How does a small antibody grip a surface that mixes greasy side chains, scattered charges and exposed backbone? Nonpolar groups need a close fit, while polar groups need partners to replace the water they give up. Here the surface belongs to a DUF1805 domain-containing protein from Traorella, and the binder is a nanobody. All structures are modelled, and all binding effects are predicted from them rather than measured.

The target sequence is: MIDLKSIVIETERVIGLQIKLPFTLLIFVFNTKGFLCGNQLSIEAFKHNRASICIMSKSSTYEECLNSEVKAMNQSAIDKGIEIGMKGKKALMLMYEN

The starting nanobody is: QVQLVESGGGLVQAGGSLRLSCAASGRTSEIIMVGWFRQAPGKERESVAAILPSEGRTHYADSVKGRFTISRDNSKNTVYLQMNSLKPEDTAVYYCAAATLNTRTGLVEIAYWGQGTQVTVSS

A model of the two together, with the target as the first chain:
């Protein structure tokens, strides 16, 4: 089962994606530059990816992804100015920075 | 591998100031970012400020912006939190945290926490 939702943050639109697997819920909140997710999947293959990737302290709902804090990130996210403890919605907006 | 020790907490009147210290020891060259967090009774731990020491880049929670300043003394492996214009709602246990490269995932992540230091702001 897949759920897809448009979410407005300030003046920007981001996409929430839920994938319900047996005994597992995968949640992503993303824009064209990167995404927030939980630690349920290894994203090691994405560590050098151009996308900014942030693992959130809570990730059971879209709201948790947006309002909890960044606990891990790849280099692309660091380069955009994202830091530990940042709220997910702030991190998403920073992904647009050059 | 890394130990973090906070100090500088205490009791202070509203409008006062405190300076917290987070001293790092062990494999401190692995530290990529340092953050201050706080937890008030009955609340979840929340971010206060963070620093990327290699670039001097900082970030603050909205509730403390303009009142708190995070800084680093590279020669001592110590990160500071200068807290000015303290309010009763700043009362909490303050923790420092260090993010390092996790070689298994390839990500920079929070890996170490200090024991915490109590800050109490009386009205």
């Amino acid at each position: 089962m897949i759920d897809l939702k448009s979410i407005v943050i300030e003046t920007e639109r981001v996409i929430g994606l839920q994938i319900k697997l047996p005994f597992t819920l995968l949640i992503f909140v993303f824009n064209t530059k990167g995404f927030l997710c939980g630690n349920q999947l290894s994203i090691e293959a994405f560590k050098h990816n151009r996308a900014s990737i942030c693992i959130m302290s809570k990730s059971s709902t879209y709201e948790e992804c947006l309002n909890s804090e960044v606990k891990a990130m790849n280099q692309s996210a660091i380069d955009k100015g994202i830091e530990i403890g940042m709220k997910g919605k702030k991190a998403l907006m920073l992904m647009y920075e050059n | 591998q890394v130990q973090l020790v906070e100090s500088g907490g205490g009791l202070v009147q509203a409008g006062g100031s405190l300076r917290l210290s987070c001293a790092a020891s062990g494999r401190t060259s692995e530290i990529i970012m340092v953050g201050w967090f706080r937890q008030a009774p009955g609340k979840e731990r929340e971010s206060v400020a963070a620093i990327l020491p290699s670039e001097g880049r900082t970030h603050y929670a909205d509730s403390v912006k303009g009142r708190f300043t995070i800084s680093r003394d590279n020669s001592k492996n110590t990160v500071y939190l200068q807290m000015n214009s303290l309010k009763p709602e700043d009362t909490a246990v303050y923790y420092c945290a260090a993010a390092t490269l996790n070689t298994r995932t390839g990500l920079v992540e929070i890996a170490y926490w200090g024991q915490g230091t109590q800050v109490t702001v009386s009205s």

Numbering runs sequentially along each chain, with no antibody scheme. At the outset, the nanobody's CDR3 loop pairs backbone to backbone with the target's Lys71–Met73 strand, while CDR1, CDR2 and the framework meet the stretch from Ile78 to Met86. Each round makes one replacement in the reference, the best design so far.

Problem 1. The binder's Arg57, in CDR2, hydrogen-bonds to the backbone of target Ile78 and Ile82, rests against Gly81 and forms a salt bridge with Glu83. Is binding impaired by lysine in place of Arg57?

Solution. Yes, predicted binding is impaired. Lysine only grazes target Glu83, and binder Ile110 slips off target Lys71. The charge survives, but a single amine probably cannot serve several acceptors as arginine's broad guanidinium group does.

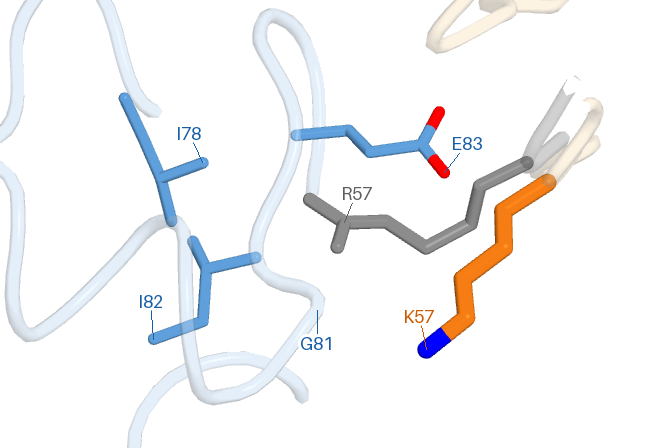
Lysine in place of Arg57 near target Ile78, Gly81, Ile82 and Glu83, with the old side chain gray, the new one orange and target residues blue. Only one of the repeated predictions is pictured each time, with dashes for its possible hydrogen bonds; the text goes by what most predictions agree on, which may be fewer bonds.

Problem 2. Leu52, in the binder's CDR2, lightly touches target Ile78 and Glu83. Which binds more tightly, the reference or a variant with tyrosine in place of Leu52?

Solution. The reference, by a wide predicted margin. Tyrosine packs against both residues and hydrogen-bonds to the backbone of target Ile82. However, binder Met33 loses target Met73 and Ile78, and binder Ala99 loses Ile84. The ring seems to crowd out better contacts than it makes.

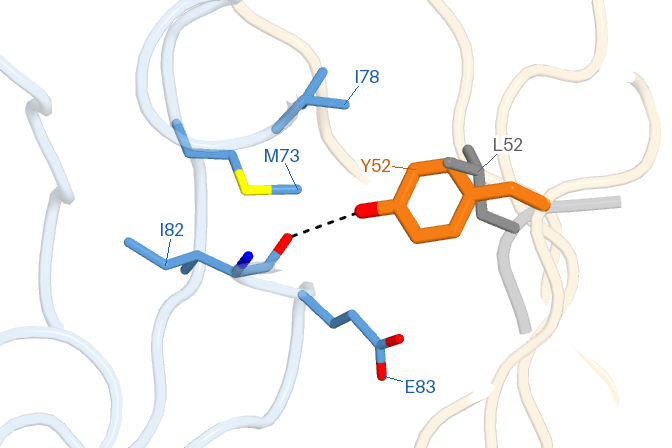
Tyrosine in place of Leu52, with target Met73, Ile78, Ile82 and Glu83.

Problem 3. The binder's Glu109, in CDR3, lies against target Ala72. Could aspartate in place of Glu109 boost affinity?

Solution. No, predicted affinity falls sharply, and the model finds no convincing way to dock the variant. Aspartate keeps the charge but is shorter, so it may pack poorly and bring its carboxylate too near the paired backbones.

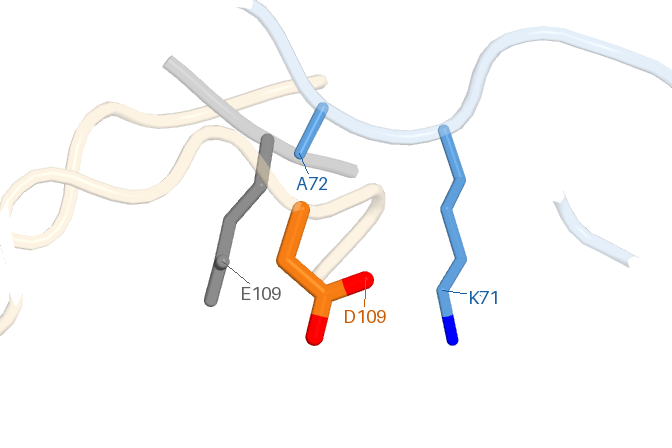
Aspartate in place of Glu109, laid onto the earlier design's pose, with target Lys71 and Ala72.

Problem 4. Gly106, in the binder's CDR3, just brushes target Lys47. Does proline in place of Gly106 compromise binding?

Solution. Yes, severely, in the prediction. No reliable complex emerges. Glycine allows backbone angles that proline forbids, and the loop may need them to present the residues that follow.

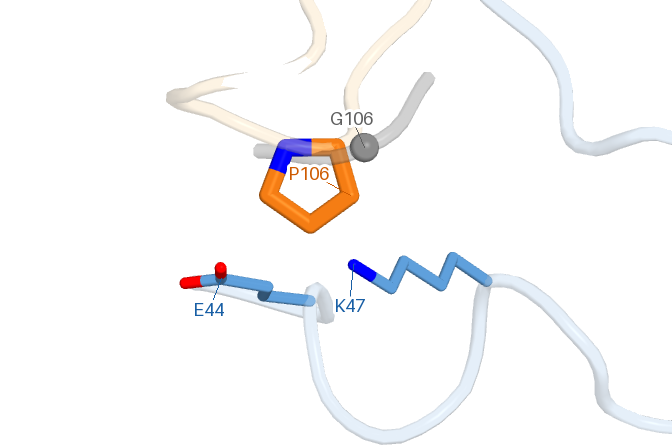
Proline in place of Gly106, laid onto the earlier design's pose, with target Glu44 and Lys47.

Problem 5. This round returns to binder Glu109 and its contact with target Ala72. Would passing over valine in place of Glu109 mean missing a better binder?

Solution. No, predicted binding declines steeply, again without a trustworthy pose. Valine suits strands, yet like aspartate it is short. Glutamate's length may be what both lack, though no contacts are available to confirm this.

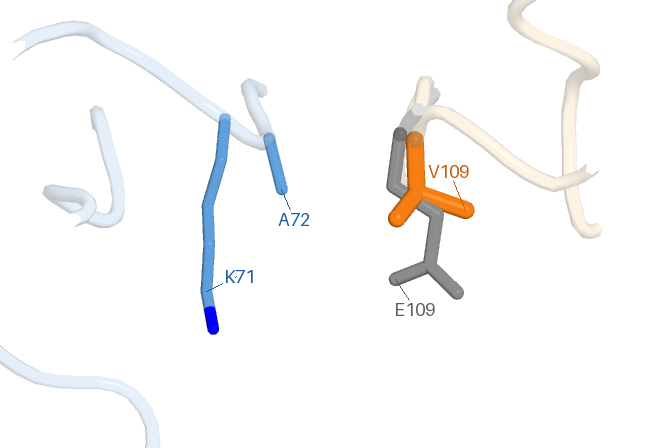
Valine in place of Glu109, with target Lys71 and Ala72.

Problem 6. The binder's Ile51, in CDR2, makes only glancing contact with target Glu83. Does valine in place of Ile51 help or harm?

Solution. It harms predicted binding. Valine keeps that light touch, and binder Ala50 now meets Glu83. But the binder loses Arg57's salt bridge, Ala99's contact with target Ile84 and Ile110's backbone bond to target Lys71. Isoleucine perhaps supports the binding face from behind.

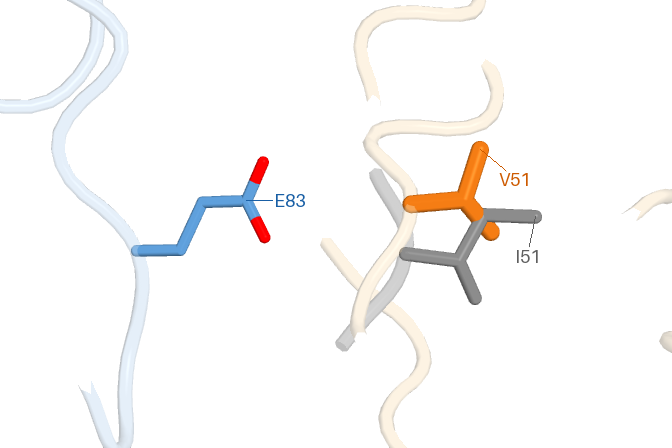
Valine in place of Ile51, with target Glu83.

Problem 7. Gly35, in the binder's CDR1, sits at the edge of contact with target Ile84. Is binding impaired by alanine in place of Gly35?

Solution. No, predicted binding is roughly preserved, and the reference stays. Alanine makes no lasting contact. Binder Phe37 and Ala99 leave target Gly85 and Ile84, and Ile110 loses its backbone bond. The contacts do not explain why these losses cost so little.

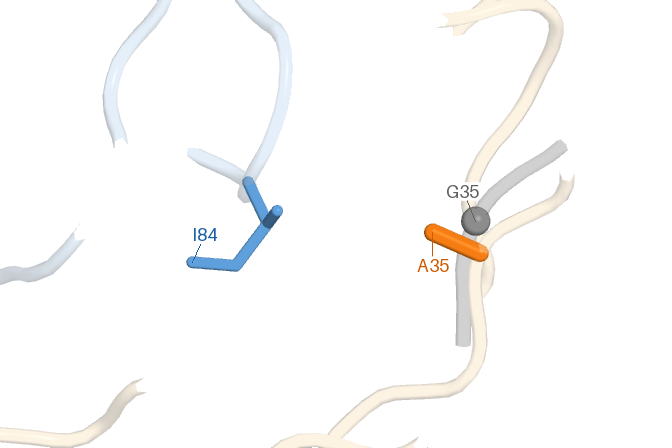
Alanine in place of Gly35, with target Ile84.

Problem 8. Binder Arg57 links the backbone of target Ile78 and Ile82 with the Glu83 side chain. Which binds more tightly, the reference or a variant with histidine in place of Arg57?

Solution. The reference is predicted to. Histidine retains only a faint contact with Glu83. Shorter and mostly uncharged, it probably cannot span the same acceptors.

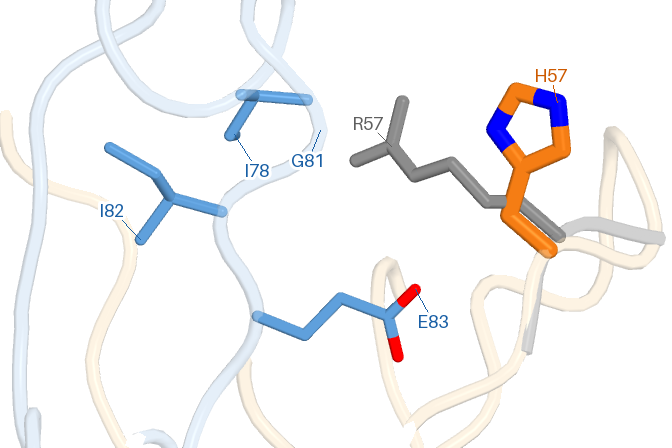
Histidine in place of Arg57, with target Ile78, Gly81, Ile82 and Glu83.

Problem 9. The binder's Leu107, in CDR3, nestles against target Ile43, Ile55, Met73 and Asn74. Could phenylalanine in place of Leu107 boost affinity?

Solution. Yes, predicted affinity rises, and this variant becomes the reference. The ring keeps target Ile55, Met73 and Asn74 and adds Ser42, Phe46 and Ile53. It gives up Ile43, but binder Thr105 now covers that residue and Ser42. This largely nonpolar pocket apparently has room that leucine leaves unfilled.

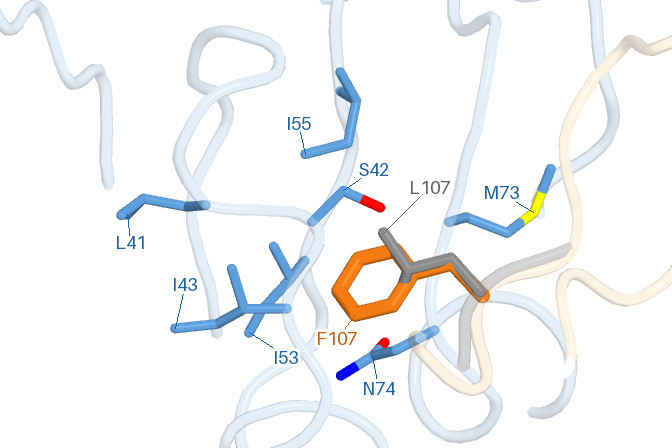
Phenylalanine in place of Leu107, with target Ser42, Ile43, Ile53, Ile55, Met73 and Asn74.

Problem 10. Glu55, in the binder's CDR2, has no persistent contact with the target. Does asparagine in place of Glu55 compromise binding?

Solution. It does not; predicted binding strengthens, and Asn55 joins Phe107 in the reference. Asparagine also stays clear of the target, so contacts offer no explanation. Removing a negative charge from the loop that faces target Glu83 might help.

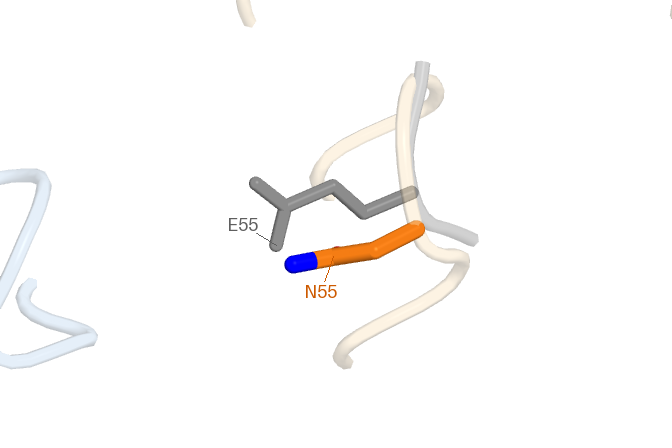
Asparagine in place of Glu55, with no target residue close enough to draw.

Problem 11. Binder Gly35 still only skims target Ile84. Would passing over lysine in place of Gly35 mean missing a better binder?

Solution. No, predicted binding drops heavily, and the variant has no dependable docked position. Since alanine is tolerated, the likely trouble is fitting a long, charged side chain beside the target's nonpolar Ile84.

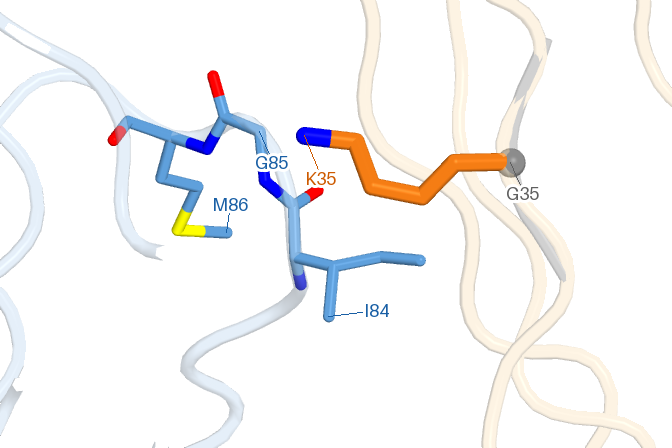
Lysine in place of Gly35, laid onto the earlier design's pose, with target Ile84, Gly85 and Met86.

Problem 12. The binder's Met33, in CDR1, fits among target Met73, Ile78, Glu83 and Ile84. Does isoleucine in place of Met33 help or harm?

Solution. It greatly harms predicted binding. Isoleucine loses Ile78 and only brushes the other three, while binder Phe37, Ala99 and Thr105 each lose a contact. A branched side chain probably cannot thread this space as the long, flexible methionine does.

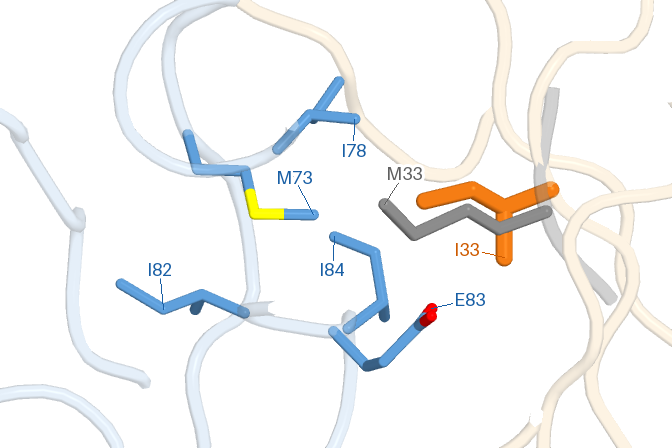
Isoleucine in place of Met33, with target Met73, Ile78, Ile82, Glu83 and Ile84.

Problem 13. Thr58, in the binder's CDR2, scarcely meets target Glu83. Is binding impaired by arginine in place of Thr58?

Solution. No, predicted binding holds about level, and the reference keeps threonine. Arginine touches Glu83 just as lightly and forms no salt bridge, perhaps because this position points it elsewhere.

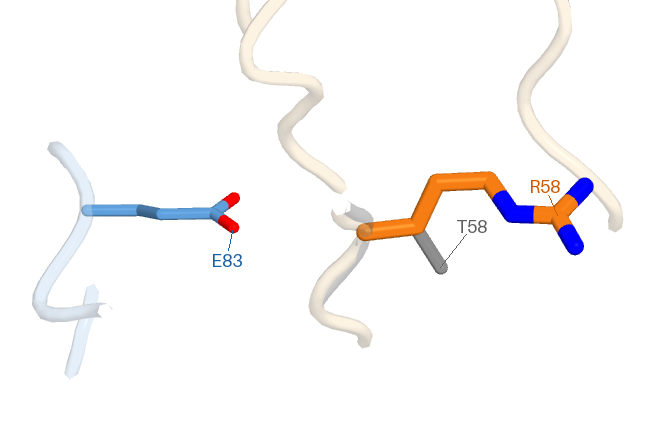
Arginine in place of Thr58, with target Glu83.

Problem 14. The binder's Ile110, in CDR3, packs against target Lys71 and Ile84 and shares a backbone hydrogen bond with Lys71. Which binds more tightly, the reference or a variant with methionine in place of Ile110?

Solution. The prediction favors the reference. Methionine keeps Ile84 but loses Lys71 entirely. Binder Phe107 gains target Ala72, while Met33, Phe37 and Ala99 each shed a contact. Isoleucine's branching favors an extended backbone, which may steady this end of the pairing.

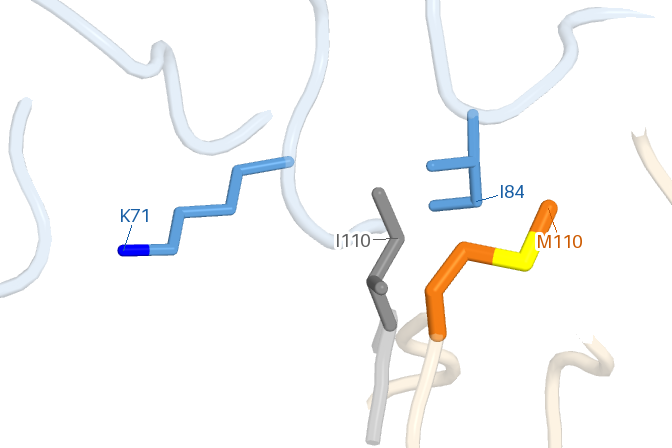
Methionine in place of Ile110, with target Lys71 and Ile84.

Problem 15. Pro53, in the binder's CDR2, makes no regular contact with the target. Could isoleucine in place of Pro53 boost affinity?

Solution. Yes, predicted affinity improves, and the replacement is carried forward. Isoleucine makes no regular contact either, leaving the gain unexplained. Releasing proline's constraint may let the loop settle more favorably.

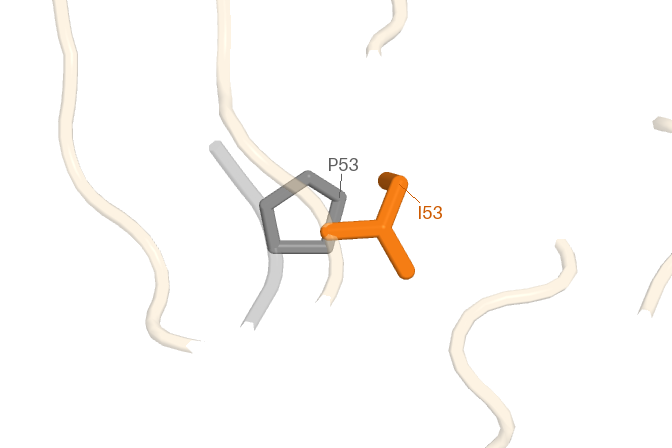
Isoleucine in place of Pro53, with no target residue close enough to draw.

Problem 16. In the current reference, binder Leu52 only grazes target Glu83. Does asparagine in place of Leu52 compromise binding?

Solution. No, predicted binding is essentially intact, though the replacement is not kept. Asparagine lightly touches target Ile78 and Glu83, and binder Arg57 loses its salt bridge and its bond to Ile78. Those bonds are thus not always indispensable. Set beside tyrosine, the result suggests that size matters more than polarity at position 52.

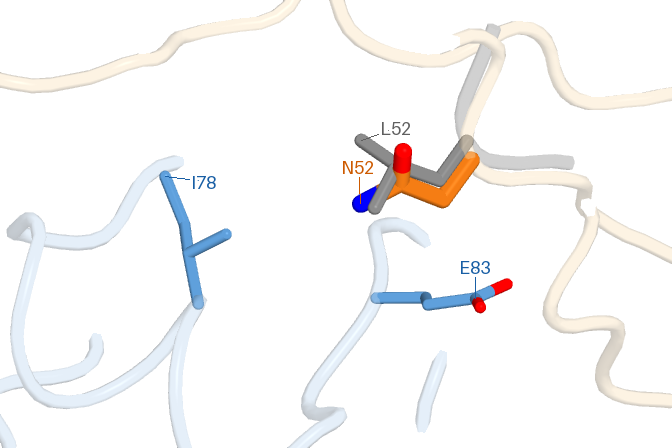
Asparagine in place of Leu52, with target Ile78 and Glu83.

Problem 17. In the reference, binder Arg57 still engages target Ile78, Gly81, Ile82 and Glu83. Would passing over serine in place of Arg57 mean missing a better binder?

Solution. No, predicted binding is much weaker. Serine hydrogen-bonds to Glu83 but reaches none of the others, and binder His59 comes away from Glu83. All three replacements at position 57 lose Ile78, Gly81 and Ile82, suggesting that arginine's value lies in its overall reach.

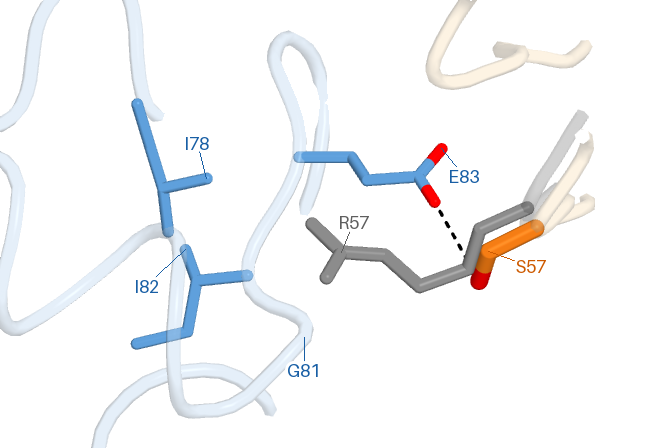
Serine in place of Arg57, with target Ile78, Gly81, Ile82 and Glu83.

Problem 18. Binder Phe107 contacts target Ser42, Phe46, Ile53, Ile55, Met73 and Asn74. With CDR2 now altered, does leucine in place of Phe107 help or harm?

Solution. It harms predicted binding substantially. Leucine picks up target Ala72 but loses Ser42, Phe46 and Ile53, and binder Thr105 lets go of Ser42 and Ile43. The reversal supports the inference from round 9 that the larger ring fills the pocket better.

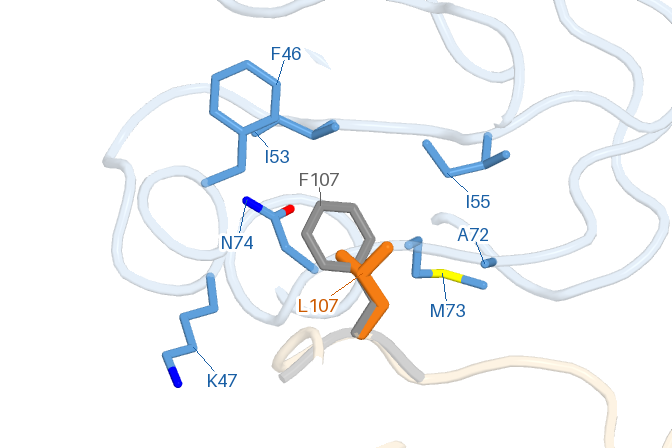
Leucine in place of Phe107, with target Phe46, Ile53, Ile55, Ala72, Met73 and Asn74.

Problem 19. Binder Met33 continues to bridge target Met73, Ile78, Glu83 and Ile84. Is binding impaired by leucine in place of Met33?

Solution. Yes, the predicted loss is large. Leucine holds only Ile84, and binder Ala99, Thr105 and Phe107 lose target Ile84, Ile43 and Phe46, respectively. As with isoleucine, being nonpolar seems insufficient without methionine's unbranched shape.

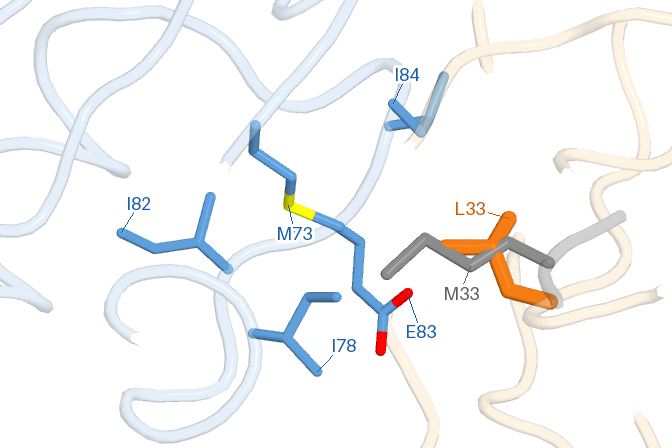
Leucine in place of Met33, with target Met73, Ile78, Ile82, Glu83 and Ile84.

The best design comes from round 15 and carries isoleucine in place of Pro53, asparagine in place of Glu55 and phenylalanine in place of Leu107. It is predicted to bind far better than the starting nanobody, with a confidently modelled interface.

Its sequence is: QVQLVESGGGLVQAGGSLRLSCAASGRTSEIIMVGWFRQAPGKERESVAAILISNGRTHYADSVKGRFTISRDNSKNTVYLQMNSLKPEDTAVYYCAAATLNTRTGFVEIAYWGQGTQVTVSS

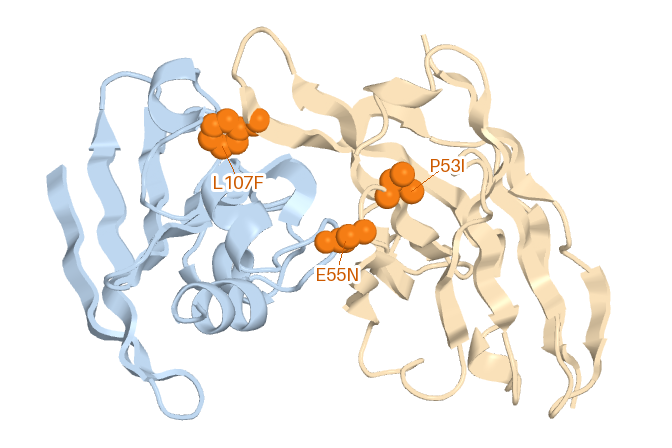
The final complex, with the target pale blue, the binder pale orange and side chains that differ from the start as orange spheres.

For this target, the predictions favor an aromatic ring at binder position 107, filling the pocket lined by target Phe46, Ile53, Ile55 and Met73. They favor an unbranched methionine at 33, reaching target Met73, Ile78 and Ile84, and arginine at 57, spanning the target's backbone carbonyls and Glu83. Along CDR3, binder Val108 and Ile110 pair with the backbone of target Met73 and Lys71, and the preferred side chains are a long glutamate at 109 and a branched isoleucine at 110, with glycine retained at 106. Away from firm contact, isoleucine at 51 and 53 and asparagine at 55 fare best, for less certain reasons.

The predictions disfavor bulk at binder position 52, a long charged side chain at 35, proline at 106, branching at 33 and shorter side chains at 57 or 109. Keeping a residue's charge or greasiness is no guarantee on this surface, where length and shape appear to matter just as much.